Nanobody changes against a thioesterase domain-containing protein

The surface this nanobody covers is a patch of strands and adjoining loops, mixing charged and hydrophobic side chains, on a thioesterase domain-containing protein from Bdellovibrionota.

Target sequence, possibly one domain: MSVAQPVNPFLAQMGIKLLKWEEGYAEFEMPIQTWHMNRQGALQGGVVSTLVDAACGYAGFYAPPGQPEVHGVTITLNVNFVSSTNSGVLKAVAKKIGGGRKIFFSEAQVFTETGVLIASGQGSFKYRTK

Starting nanobody: QVQLVETGGGLVQPGGSLRLSCTASGFTVSGRVATWYRQAPGKQRELVAVILSDGDKTNYTDSVRGRFTISRDNTKNMVYLQMNSLKPEDTAVYYCNVFSKGSWGQGTQVTVSS

Numbering runs sequentially along each chain, without an antibody scheme. However plausible, all structures and binding effects here are computed rather than measured. Each step changes the incumbent, the best binder so far.

Problem: The binder's CDR3 Val98 hydrogen-bonds through its backbone to target Lys95, while Phe99 rests against target Tyr25, Val93, Ala94 and Gln109. Does V98Y+F99Y make it a weaker binder?

Solution: Yes, predicted binding is weaker, and the incumbent stays. Tyr98 only grazes target Tyr25. Tyr99 hydrogen-bonds to target Gln109, which loses contact with binder Tyr37. The new hydroxyl may compete for that partner, though neither change is isolated.

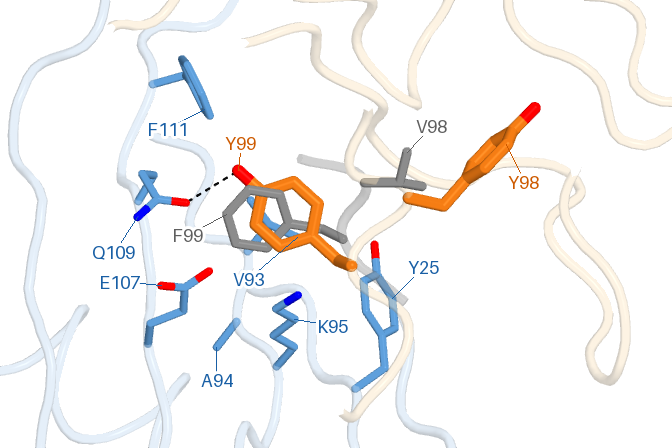
V98Y+F99Y near target Tyr25, Lys95 and Gln109, with old side chains gray, new ones orange and target residues blue. Throughout, dashed lines are the polar contacts of just the one model drawn; some don't hold up in repeat predictions, and the text doesn't count them.

Problem: Binder Gly102, in CDR3, makes a backbone hydrogen bond to target Lys95. Does G102Q favour binding or disfavour it?

Solution: The prediction strongly disfavours it, so it is dropped. No reliable pose emerges; perhaps this position needs glycine's small size or flexibility.

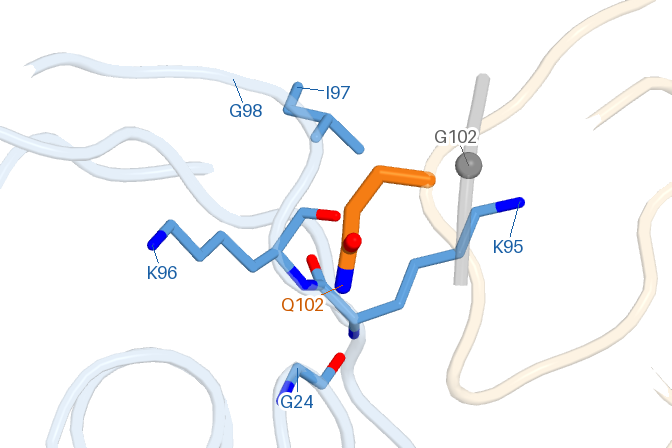
G102Q laid onto the earlier pose, near target Lys95 and Lys96.

Problem: Binder Arg32 (CDR1) forms a salt bridge with target Glu22 and touches Tyr25. Ser53 (CDR2) hydrogen-bonds to target Glu27, and Ser100 (CDR3) grazes target Gly24, Tyr25 and Lys95. Is R32K+S53E+S100R likely to hurt the interaction?

Solution: Yes, it is predicted to hurt badly, and the incumbent stands. The variant cannot be placed confidently. Repulsion between binder Glu53 and target Glu27 is one possibility.

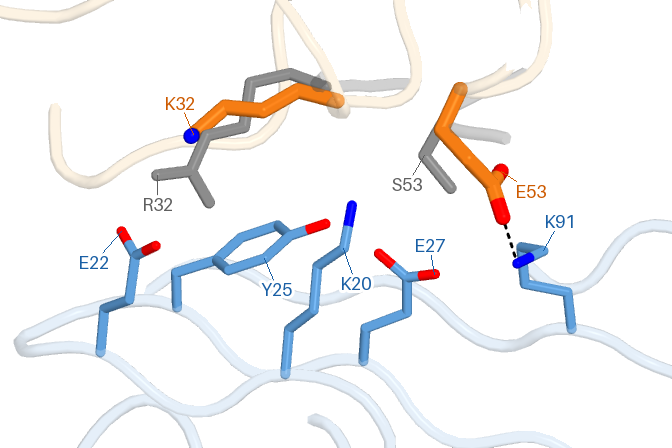
R32K+S53E near target Glu22, Glu27 and Lys91.

Problem: Binder Gly31 hydrogen-bonds through its backbone to target Lys20, beside Arg32's salt bridge to target Glu22. Does G31L+R32H weaken binding?

Solution: Yes, modelled binding weakens, and both are discarded. Leu31 finds no lasting contact, while His32 touches target Tyr25 and hydrogen-bonds to Glu22. Losing either the backbone bond or the charge pairing could explain it.

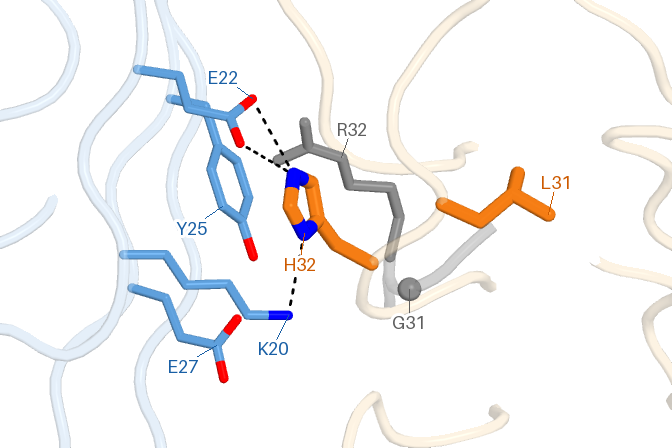
G31L+R32H near target Lys20, Glu22 and Tyr25.

Problem: Binder Phe99 lies across target Tyr25, Val93, Ala94 and Gln109, while Ser100 skims the surface nearby. Does F99W+S100A favour binding or disfavour it?

Solution: The prediction favours it, making this the incumbent. Trp99 keeps those contacts, extends to target Lys95, Glu107 and Ala108, and makes a backbone hydrogen bond to target Tyr25. Ala100 remains peripheral. The larger ring plausibly outweighs the hydrogen bonds lost to target Thr114 and Glu107.

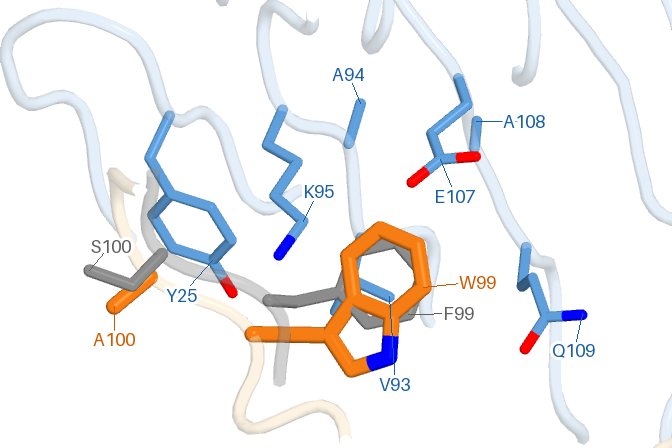
F99W+S100A near target Tyr25, Val93 and Glu107.

Problem: Binder Asn59, in CDR2, touches target Gly115 and hydrogen-bonds to its backbone; Gly102 bonds to target Lys95. Is N59L+G102Y likely to hurt the interaction?

Solution: Yes, severe harm is predicted, so neither is kept. There is no dependable pose. Leucine cannot make asparagine's side-chain bond, and tyrosine may crowd the CDR3 backbone.

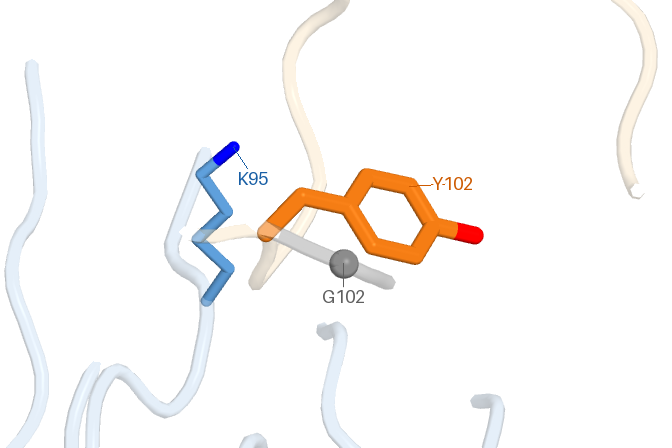
G102Y laid onto the earlier pose, beside target Lys95.

Problem: In CDR2, binder Ser53 now hydrogen-bonds to target Lys91, and Lys57 brushes target Glu113. Does S53G+K57M make a weaker binder?

Solution: Yes, a far weaker one by prediction, and the incumbent holds. Its placement is uncertain. Removing a hydroxyl and a positive charge may cost the loop its polar attachments.

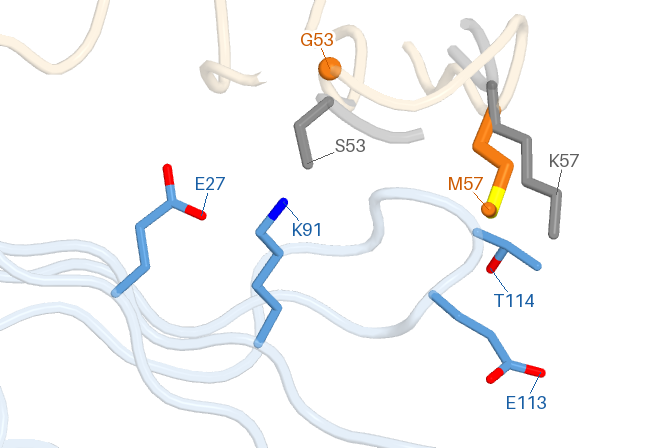
S53G+K57M near target Lys91 and Glu113.

Problem: Binder Gly31 bonds to target Lys20, Trp99 spans the target strands, and Ala100 grazes target Tyr25 and Lys95. Does G31R+W99L+A100S favour binding or disfavour it?

Solution: It heavily disfavours computed binding and is set aside. No convincing pose results. Leucine probably covers less than tryptophan, and Arg31 might repel target Lys20.

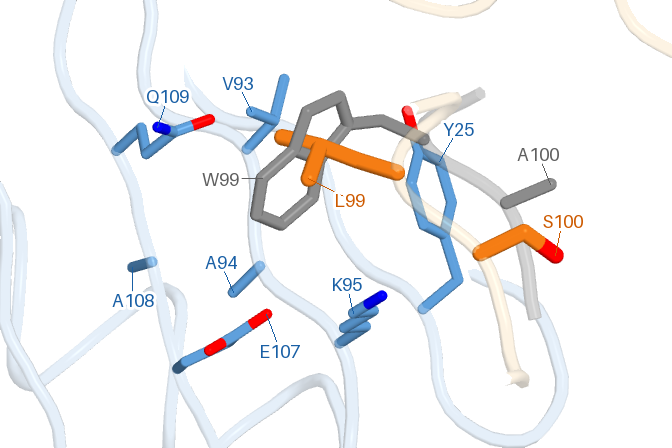
W99L+A100S near target Tyr25, Val93 and Lys95.

Problem: Binder Arg32 pairs with target Glu22 but also sits near the like-charged target Lys20. Is R32P likely to hurt the interaction?

Solution: Yes, the predicted loss is large, so arginine stays. Pro32 has no steady contact, and hydrogen bonds to target Lys20 and Lys91 disappear. Besides removing the salt bridge, proline may distort CDR1.

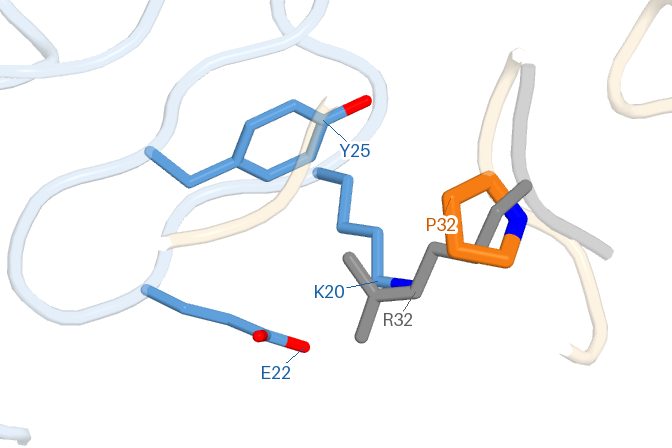
R32P near target Lys20, Glu22 and Tyr25.

Problem: Binder Asn97, in CDR3, hydrogen-bonds to target Lys95, while Arg32 holds target Glu22. Does R32G+N97R weaken binding?

Solution: Yes, expected binding falls sharply, leaving the incumbent in place. The pose is unresolved. Glycine cannot form the salt bridge, and Arg97 could repel target Lys95.

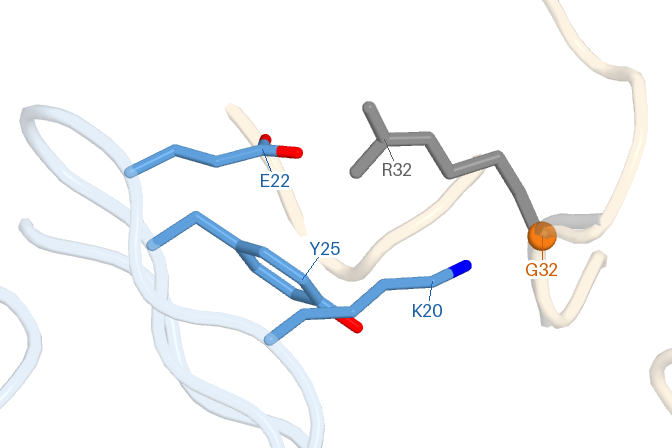
R32G laid onto the earlier pose, near target Lys20 and Glu22.

Problem: Binder Lys57 lightly touches target Glu113, and Trp99 reaches from target Tyr25 to Glu107. Does K57R+W99F favour binding or disfavour it?

Solution: The prediction disfavours it, and it is dropped. Arg57 hydrogen-bonds to target Glu113's backbone and binder Asn97 regains target Glu107, but Phe99 loses tryptophan's extra packing and backbone bond. With Ala100 retained, this suggests tryptophan matters, although K57R clouds the comparison.

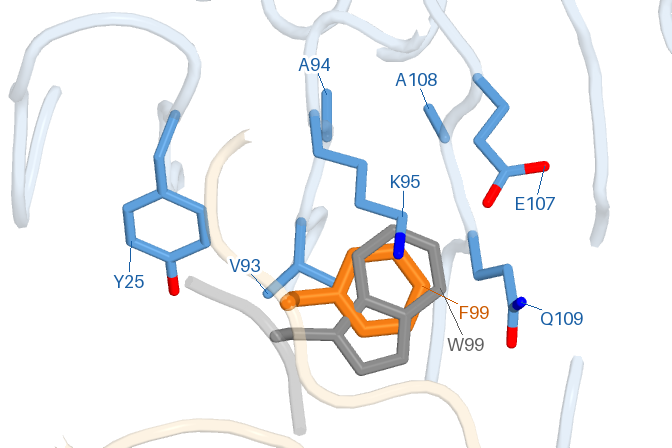
W99F near target Tyr25, Lys95 and Glu107.

Problem: In CDR1, binder Gly31, Arg32 and Val33 contact target Lys20, Glu22 and Val93, respectively. Is G31S+R32Q+V33M likely to hurt the interaction?

Solution: Yes, it is expected to hurt greatly, and none is kept. No trustworthy pose appears. Glutamine lacks arginine's charge, and methionine may be too long for valine's place.

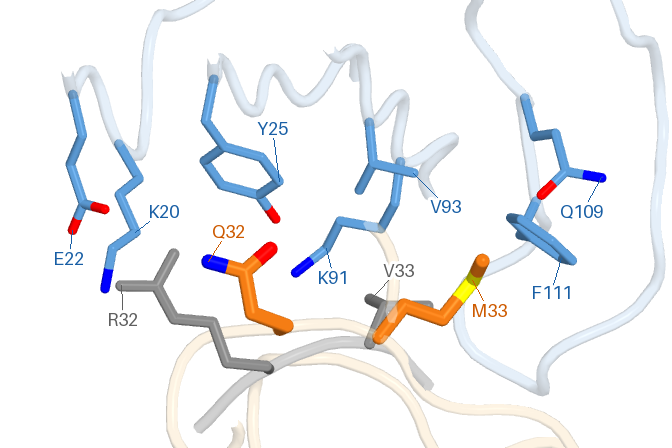
R32Q+V33M near target Glu22, Val93 and Phe111.

Problem: Binder Leu52, in CDR2, lies against target Phe111, Glu113, Thr114 and Gly115. Does L52M make a weaker binder?

Solution: No, a stronger one is predicted, and it becomes the incumbent. Met52 contacts target Lys91, Phe111 and Gly115. Binder Val33 gains packing against target Phe111, and binder Lys57 against target Thr114. The flexible, unbranched side chain may let its neighbours settle closer.

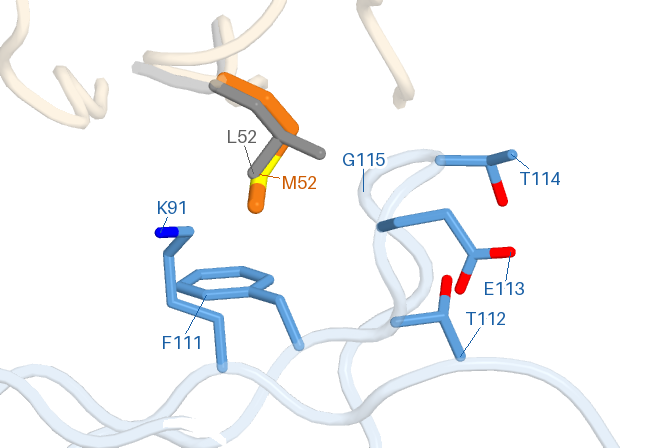
L52M near target Lys91, Phe111 and Gly115.

Problem: Binder Lys57 now leans on target Thr114, which binder Thr58 only brushes. Does K57T+T58H favour binding or disfavour it?

Solution: It strongly disfavours modelled binding and is discarded. Without a credible pose the cause is unclear, though threonine may lack lysine's reach.

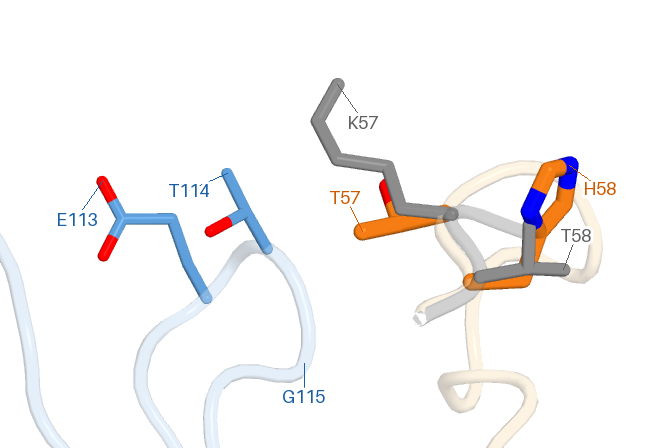
K57T+T58H laid onto the earlier pose, near target Glu113 and Thr114.

Problem: Binder Asn97 hydrogen-bonds to target Lys95. Is N97Q likely to hurt the interaction?

Solution: Yes, predicted binding drops, so asparagine stays. The longer Gln97 keeps that bond, while the binder's framework Leu47 loses contact with target Phe111. The local contacts do not explain the result.

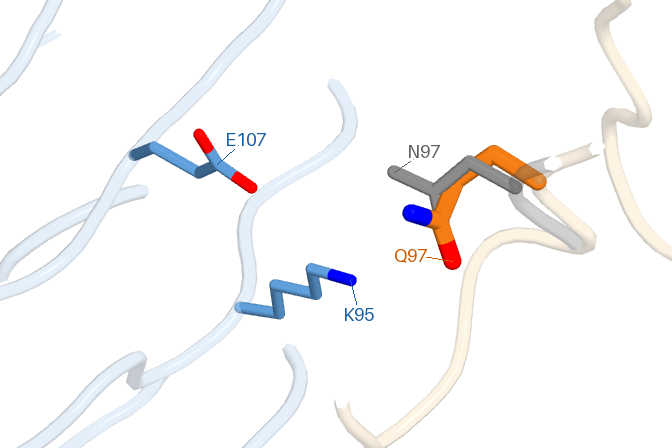
N97Q near target Lys95 and Glu107.

Problem: Binder Asn59 sits against target Gly115, hydrogen-bonding to its backbone. Does N59Y weaken binding?

Solution: Yes, computed binding is much weaker, and the incumbent remains. The variant has no reliable placement. Together with the earlier leucine variant, this suggests a compact polar side chain suits this target loop.

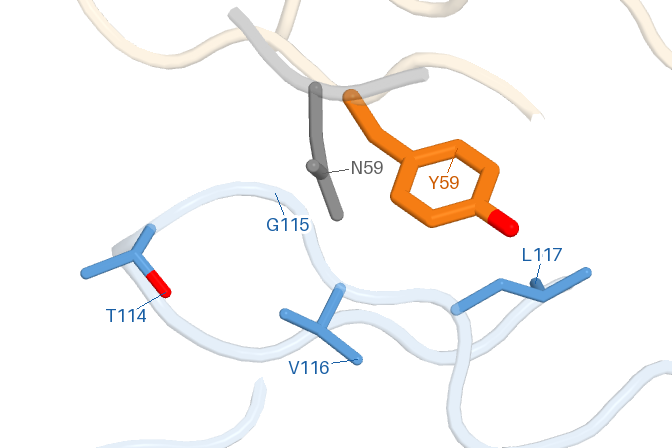
N59Y near target Thr114, Gly115 and Val116.

Problem: Binder Gly55 (CDR2) has no steady contact; in CDR3, Lys101 rests on target Glu23 and Ser103 grazes target Lys95. Does G55D+K101P+S103P favour binding or disfavour it?

Solution: The prediction favours it, and all three are kept. Pro101 meets target Glu22 and Tyr25, while Asp55 and Pro103 only skim target Glu113 and Lys95, respectively. Binder Val98 and Ala100 gain backbone hydrogen bonds to target Lys95. The prolines may stiffen CDR3 in a suitable shape, but no single change can be credited.

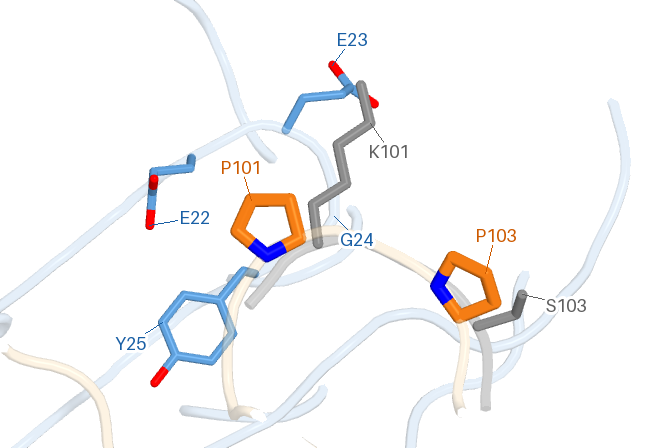
K101P+S103P near target Glu22, Glu23 and Tyr25.

The best design overall carries L52M+G55D+F99W+S100A+K101P+S103P. It is predicted to bind far better than the start, with a confidently modelled interface.

Final nanobody: QVQLVETGGGLVQPGGSLRLSCTASGFTVSGRVATWYRQAPGKQRELVAVIMSDDDKTNYTDSVRGRFTISRDNTKNMVYLQMNSLKPEDTAVYYCNVWAPGPWGQGTQVTVSS

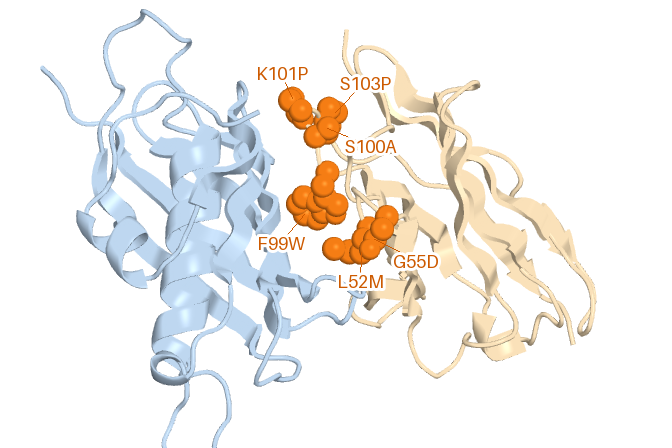
The whole final complex, with the target pale blue, the binder pale orange and side chains differing from the start as orange spheres.

For this target, the predictions favour a broad aromatic side chain, tryptophan, at binder position 99, covering the strands around target Tyr25 and Val93. They also favour flexible, hydrophobic methionine at 52, joining binder Val33, Leu47 and Val50 around target Phe111. Proline-containing CDR3 offers several backbone hydrogen bonds to target Lys95, and the untested framework residues Tyr37 and Trp104 engage target Gln109 and Glu107.

Around that core, the favoured binder keeps positively charged Arg32 for target Glu22, small polar Ser53 for target Lys91, long Lys57, asparagines at 59 and 97, and glycines at 31 and 102. The predictions argue against replacing Arg32, shrinking Trp99, lengthening Asn97, or adding bulk at 59 or 102. The preferences at 31, 53, 57 and 99, and for the prolines, are less certain because they rest on combined changes.